The target is gluconokinase, an enzyme that phosphorylates gluconate. The site combines helices and loops, with hydrophobic side chains set among polar and charged ones.

Target sequence: MKLILVMGVSSSGKSTIASLLSDSFNANHTSKPSTFSTFMDADTYHPASNLAKMSSGIPLTDTDRIPWLTHINTVVKQQTSDIVVLGCSALKRGYRDILKDGVDKFVIVYLEGGEEVLRRRIEGRKGHFMKANMLTSQLATLEVPTSDEASQLITVNIDQSMESIVKEIESQLGI

The starting design is a 69-residue helical minibinder: SREEEIRKKELIPEINETYKEVLKILEERGDEEKLEILGEWMKEWLLNGDLLTVKEMEDMIKAQRELVQ

Structure prediction before any mutation:
């Protein structure tokens, strides 16, 4: 089983791209009796303790993120599909190390955008004010992935359509 | 710094109290668009708030209040 991590800062489009990529894999492998690719959105896998903390108005910390990432890794390894496409910010190398633990093949798709591109995308969107205010801390937290972290590192610039981004990813994957 | 950590601890309850005040006003007005915006900001705050600077936290309070002004 191959894990493809689609990562980037908030507003990079990682969940949308991961979903579209997984759909494309399944469209190209319709002869199998089981699902070829599974899409996972990391934000839907918070453990009950994290959900309780957030519902009480307390923001999560790195300590809270470790069991969340560990749970995601467990769910990934339980999938029966040939590929899992995971949308997760995964801004730190240590987070990516947790996600990849024990998977057969690990691919990183890094959705890269310069600060100016990211700010333009945020400013043109509903709710833009707060996301623009958080961009500095996300970029400061980001540990840009390196090729030694995965069997393949695909870096794609986000200053293009979602369709173009997916096609570029597929091209680099050799499909 | 120690001074920055103390300020962040003070800002957490201020962000949450401002949210409650703004939420009540927007609900009374029936402003669905601004309710959606506020909800997205609070989701991001709860998921990633430990990564914010003091300035970003202060700006969040200001932004919440501007939604109802």
């Amino acid at each position: 089983m191959k894990l493809i991590l689609v990562m980037g800062v908030s507003s990079s489009g990682k969940s949308t791209i991961a979903s579209l990529l997984s759909d494309s894999f399944n469209a190209n492998h319709t002869s199998k009796p089981s699902t070829f690719s599974t899409f996972m959105d990391a934000d839907t896998y918070h453990p009950a303790s994290n959900l309780a903390k957030m519902s009480s108005g307390i923001p999560l910390t790195d300590t809270d993120r470790i069991p969340w990432l560990t749970h995601i890794n467990t769910v990934v390894k339980q999938q029966t599909s040939d590929i899992v496409v995971l949308g997760c910010s995964a801004l730190k190398r240590g987070y990516r190390d947790i996600l990849k633990d024990g998977v057969d093949k690990f691919v990183i798709v890094y959705l890269e955008g310069g600060e100016e591109v990211l700010r333009r995308r945020i400013e043109g969107r509903k709710g833009h004010f707060m996301k623009a205010n958080m961009l500095t801390s996300q970029l400061a937290t980001l540990e840009v992935p390196t090729s030694d972290e995965a069997s393949q590192l695909i870096t794609v610039n986000i200053d293009q359509s979602m369709e173009s981004i997916v096609k570029e990813i597929e091209s680099q994957l050799g499909i | 710094s120690r001074e920055e950590e103390i300020r962040k601890k003070e800002l957490i309850p201020e962000i949450n109290e401002t949210y409650k005040e703004v939420l009540k006003i927007l609900e009374e007005r029936g402003d669905e668009e601004k309710l959606e915006i506020l909800g997205e900001w609070m989701k991001e705050w709860l998921l990633n708030g430990d990564l914010l600077t003091v300035k970003e936290m202060e700006d969040m309070i200001k932004a919440q209040r501007e939604l109802v002004q």

All structures here are computed, so every effect on binding is a prediction rather than a measurement.

## Step 1: N16H

Asn16, in the binder's first helix, hydrogen-bonds to the backbone of target Gly57. What does N16H do?

The modelled interface improves greatly, making this the running best. His16 packs against Gly57, and binder Ile12 gains contact with target Pro59, though binder Glu44 loses its hydrogen bond to target Gln138. The ring may seat this helix better against the target loop.

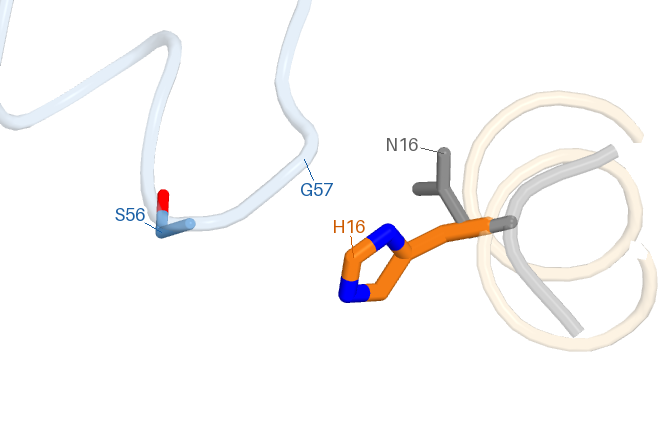
N16H beside target Ser56 and Gly57, with the old side chain gray, the new one orange and target residues blue. The close-ups each come from a single predicted structure, whose polar contacts are dashed; the text follows the consensus of the predictions, so the two can differ.

## Step 2: L46H

In the binder's second helix, Leu46 rests against target Met54, Gly57 and Ile58 and shares a backbone hydrogen bond with Leu60. How does L46H fare?

It is predicted to destabilize the complex and is dropped. His46 keeps the backbone bond and both touches and hydrogen-bonds to Met54, but leaves Gly57 and Ile58. The new polar contact probably cannot repay the lost packing.

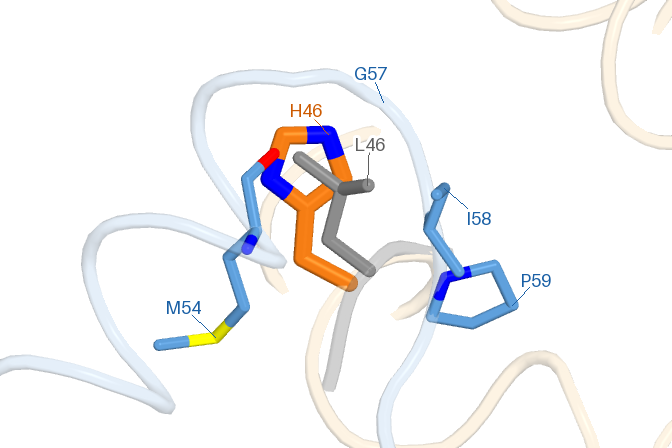
L46H among target Met54, Gly57, Ile58 and Pro59.

## Step 3: A63M

Ala63, in the binder's third helix, touches target Phe129. What follows from A63M?

The modelled interface is about as good as before, and alanine stays. Met63 reaches only the same partner, so its extra length seems to add little.

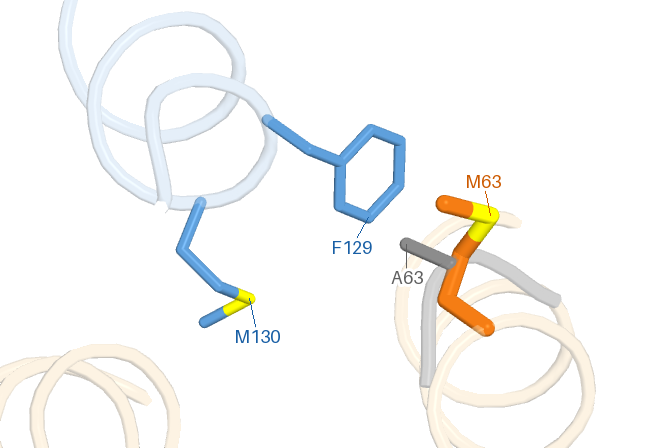
A63M near target Phe129 and Met130.

## Step 4: E44K

Glu44, in the binder's second helix, grazes target Ser10, Met134 and Gln138. What happens when E44K reverses its charge?

The modelled interface deteriorates, so Glu44 remains. Lys44 hydrogen-bonds to Ser10 and packs against Met134, contacts that do not explain the decline.

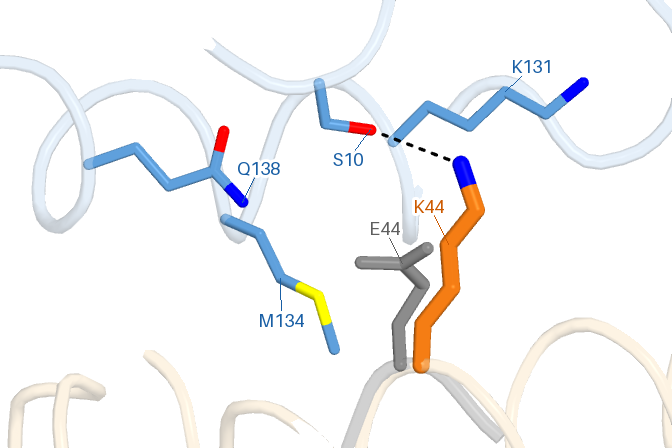
E44K with target Ser10, Lys131, Met134 and Gln138.

## Step 5: L47M

On the same helix, binder Leu47 lies against target His46 and Met54, its backbone hydrogen-bonded to Arg65. How does L47M compare?

This swap is predicted to destabilize the complex and is discarded. Met47 retains the backbone bond but trades both packing partners for target Asp43. Leucine's shape likely matters as well as its hydrophobicity.

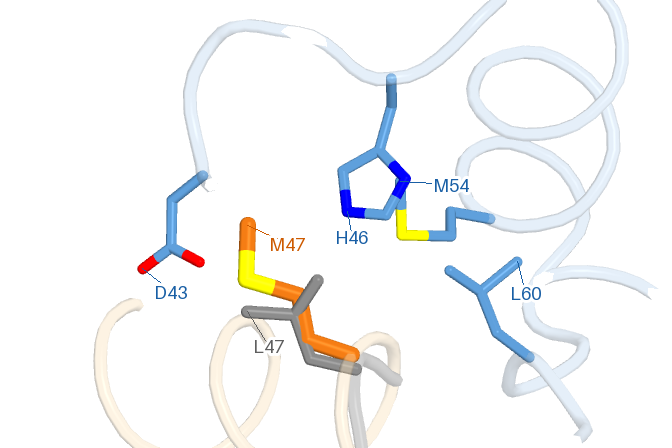
L47M among target Asp43, His46, Met54 and Leu60.

## Step 6: E40K

Binder Glu40, also in the second helix, only brushes target Lys126. Does E40K matter?

Predicted stability hardly moves, and the running best stands. Lys40 finds no lasting partner, suggesting a peripheral position.

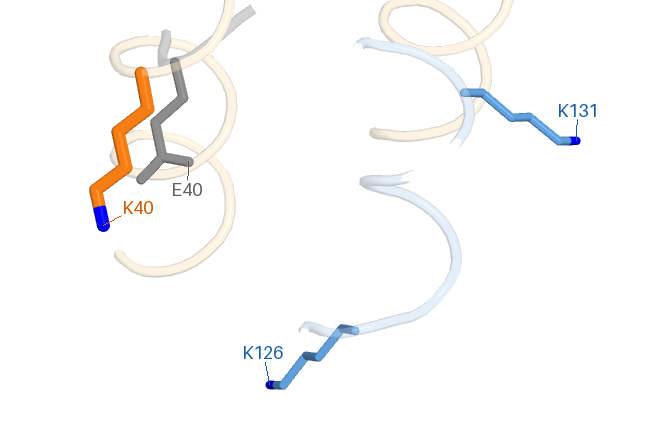
E40K near target Lys126 and Lys131.

## Step 7: M60F

Met60, in the binder's third helix, packs against target Met130. What comes of M60F?

The modelled interface holds level, so the swap is not adopted. Phe60 touches target Phe129 as well as Met130, while binder Asp50 loses contact with target Leu60. The gain and loss may cancel.

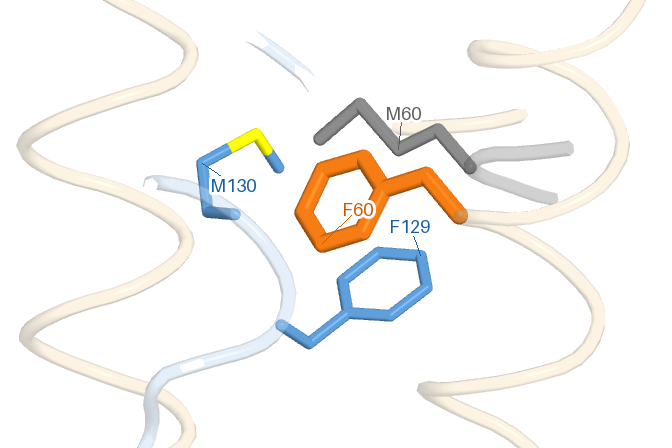
M60F beside target Phe129 and Met130.

## Step 8: H16N and M60F

Binder His16 touches target Gly57, and binder Met60 touches target Met130. What if H16N accompanies M60F?

The pair is predicted to destabilize the complex and is set aside. Asn16 touches Gly57 and regains the hydrogen bond to its backbone, while Phe60 behaves as before. Since M60F alone is neutral, losing the histidine ring is the likely cause.

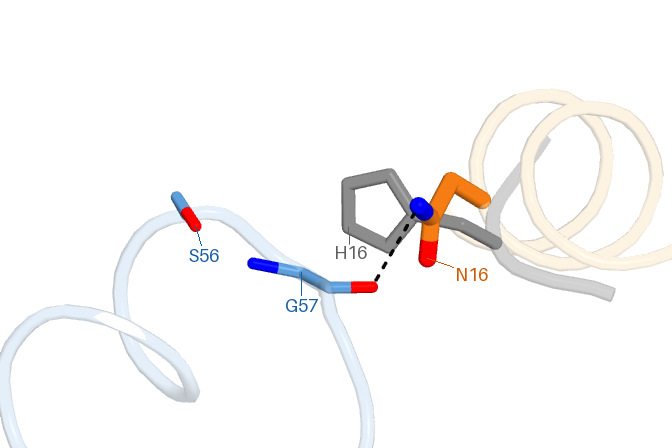
H16N beside target Ser56 and Gly57.

## Step 9: L46W and L47V

Between them, binder Leu46 and Leu47 cover target His46, Met54, Gly57 and Ile58. How do L46W and L47V fare together?

The modelled interface deteriorates sharply, and both leucines stay. The variant cannot be placed reliably, so its contacts are unknown. Tryptophan may crowd the loop or valine may leave a gap, but their effects cannot be separated.

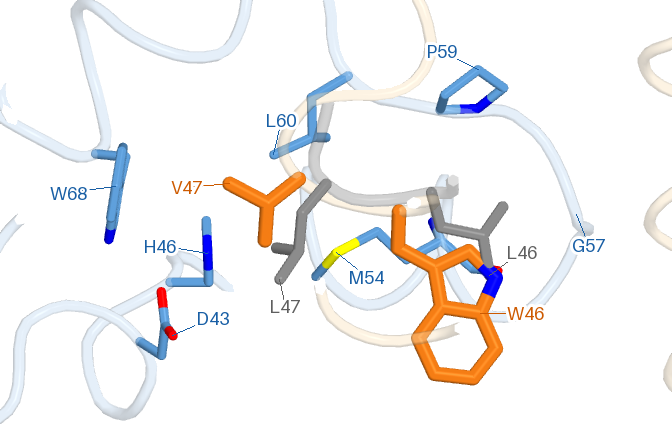
L46W and L47V with target residues including His46, Met54, Gly57 and Trp68.

## Step 10: E40Y and L46I

Binder Glu40 skims target Lys126, while binder Leu46 fits against target Met54, Gly57 and Ile58. What do E40Y and L46I do?

Together they are predicted to destabilize the complex severely, and neither is kept. Tyr40 hydrogen-bonds to target Ser11 and touches Met130, but Ile46 loses Ile58, and binder Leu47 loses Met54. Isoleucine's branching near the backbone may disturb this patch, though tyrosine could also be responsible.

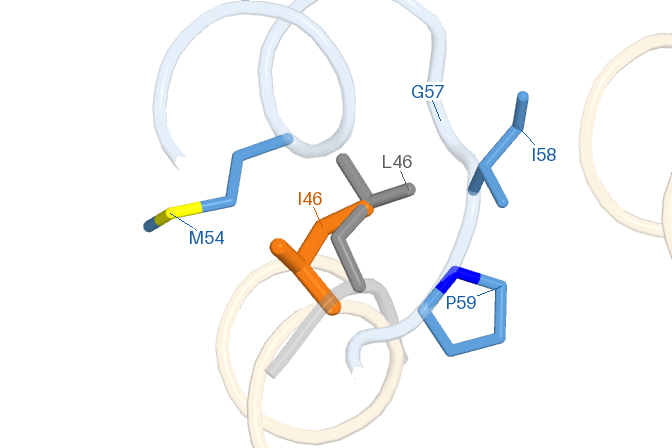
L46I among target Met54, Gly57, Ile58 and Pro59.

## Step 11: E44Q and D50N

Asp50, in the binder's second helix, touches target Leu60 and Thr61 and forms a salt bridge with Arg65, close to the like-charged Asp62. Binder Glu44 lightly contacts target Ser10, Met134 and Gln138. What if E44Q and D50N neutralize both?

The modelled interface deteriorates, so the acids remain. Gln44 packs against Met134, and Asn50 keeps its packing while hydrogen-bonding to Asp62 and Arg65. Losing the salt bridge may outweigh the relief from repulsion, but neither swap is tested alone.

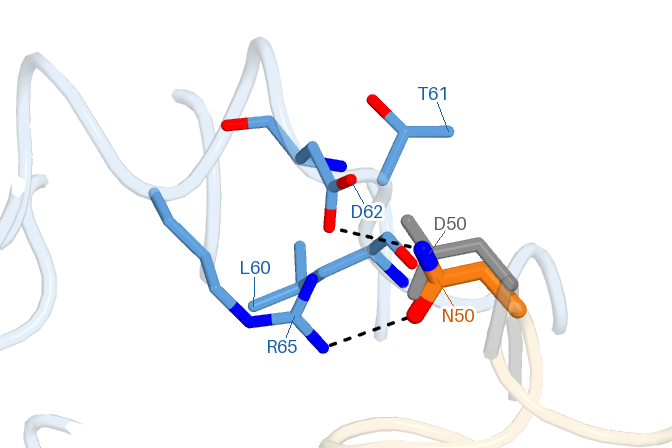
D50N with target Leu60, Thr61, Asp62 and Arg65.

## Step 12: E56K

Glu56, in the binder's third helix, rests on target Asn133 and hydrogen-bonds to Ser137. What is the effect of E56K?

It is predicted to destabilize the complex greatly and is rejected. No dependable placement emerges, leaving no contacts to interpret. A long, positive side chain may be poorly tolerated beside this target helix.

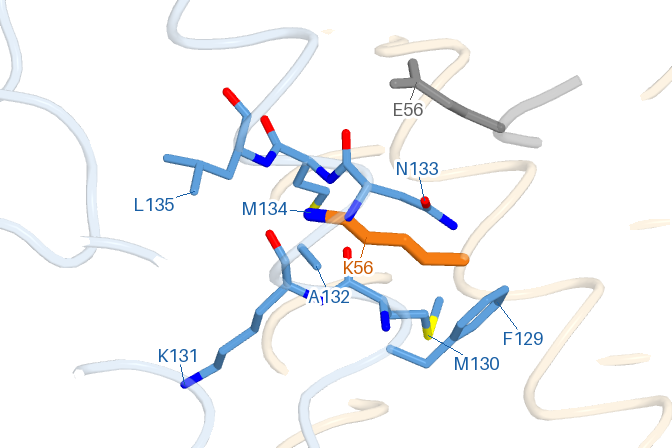
E56K laid onto the earlier design's pose, beside target residues Phe129 through Leu135.

## Step 13: L23E and M60F

Leu23, in the binder's first helix, has no steady target partner, while binder Met60 meets target Met130. Where do L23E and M60F lead?

The modelled interface improves, and both swaps enter the running best. Phe60 again adds target Phe129, and binder Trp41 and Leu52 gain packing on target Gly127 and Asn133, respectively. Because M60F alone is neutral, Glu23 appears to contribute, by itself or with Phe60. It makes no lasting target contact, so its effect is presumably indirect.

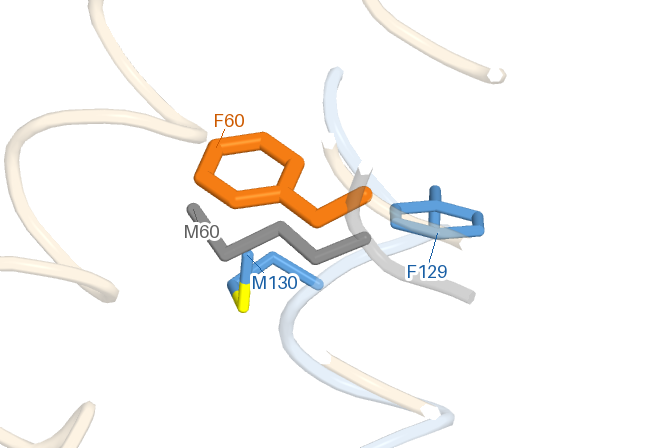
M60F with target Phe129 and Met130.

## Step 14: E36K and L47I

In the binder's second helix, Glu36 forms a salt bridge with target Lys126, and Leu47 now touches target Asp43, His46 and Met54. How do E36K and L47I compare?

They are predicted to destabilize the complex and are dropped. Lys36 loses the bridge, and Ile47 keeps only its backbone bond to target Arg65. Either loss could account for the result.

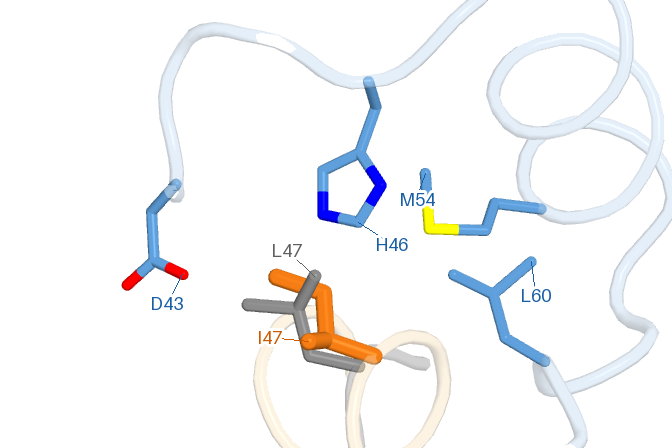
L47I among target Asp43, His46, Met54 and Leu60.

## Step 15: L51I

Leu51, at the end of the binder's second helix, hydrogen-bonds through its backbone to target Ser137. What does L51I change?

The swap is predicted to stabilize the complex and joins the running best. Ile51 keeps that bond and packs against target Ser137 and Gln138, while binder Glu56 gains hydrogen bonds to target Asn133 and Ser137. Branching near the backbone seems to suit this helical surface.

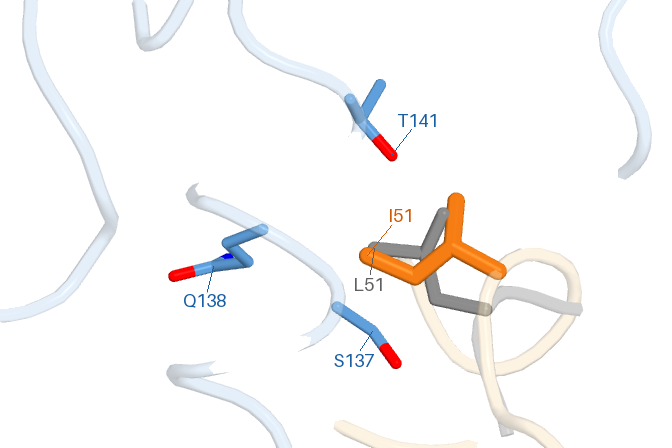
L51I beside target Ser137, Gln138 and Thr141.

## Step 16: N48D

Asn48, in the binder's second helix, leans on target Met134. What results when N48D adds a charge?

The modelled interface is essentially level, and Asn48 stays. Asp48 still touches Met134, while binder Glu44 exchanges its own Met134 contact for a salt bridge with target Lys131, perhaps an even trade.

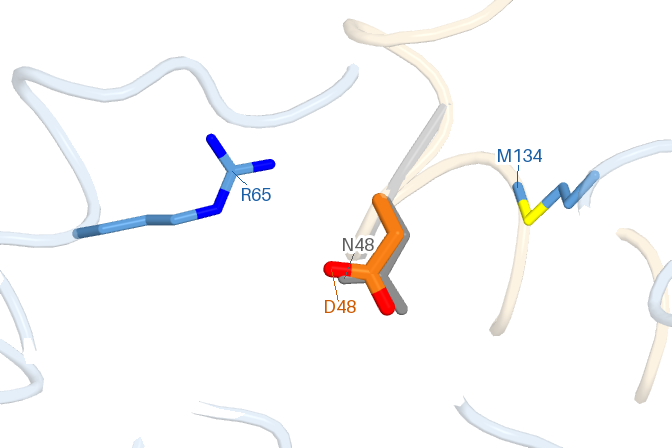
N48D near target Arg65 and Met134.

## Step 17: E56S

Binder Glu56 touches target Asn133, hydrogen-bonds to it through the binder backbone, and also bonds to target Ser137. How does E56S fare?

Predicted stability is about the same, so Glu56 is retained. Ser56 keeps only the backbone bond, while binder Ile51 and Asp59 gain contacts with target Met134 and Phe129, respectively. Glutamate thus seems dispensable, suggesting that the trouble with E56K comes from lysine itself.

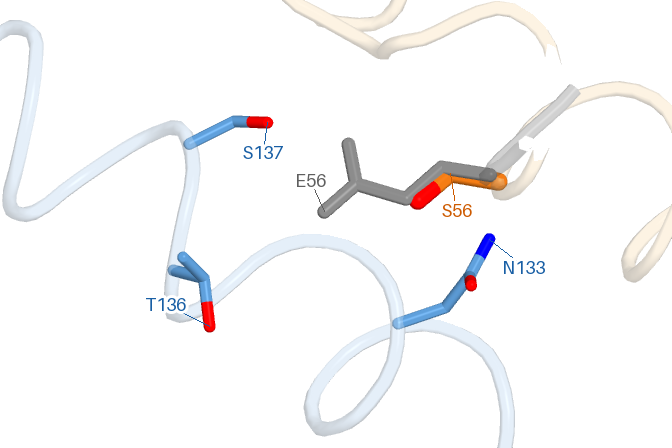
E56S beside target Asn133, Thr136 and Ser137.

## What the target wants

The best design overall carries N16H, L23E, L51I and M60F, and its modelled interface is confidently placed and far better than the starting one: SREEEIRKKELIPEIHETYKEVEKILEERGDEEKLEILGEWMKEWLLNGDILTVKEMEDFIKAQRELVQ

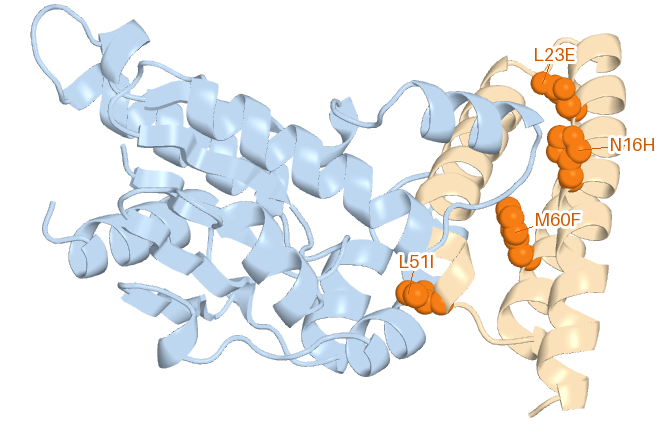
The final complex, with the target pale blue, the binder pale orange and side chains that differ from the start as orange spheres.

The binder's second helix carries most of the interface. Around target Met54 and the loop after it, the predictions favor leucine at binder positions 46 and 47, with histidine rather than asparagine at 16. Around target Phe129 and Met130, binder Trp41, Trp45 and Phe60 supply aromatic packing, although the tryptophans are untested and phenylalanine shows a gain only alongside binder Glu23. Isoleucine is preferred at binder position 51, against target Ser137 and Gln138.

The predictions also lean toward acids at binder positions 36 and 50, facing target Lys126 and Arg65, though that evidence comes from paired swaps. They disfavor lysine at binder positions 44 and 56 and every variant tried that alters the leucine pair, even with similar hydrophobic residues. The single swaps tried at binder positions 40, 48 and 63 make little predicted difference.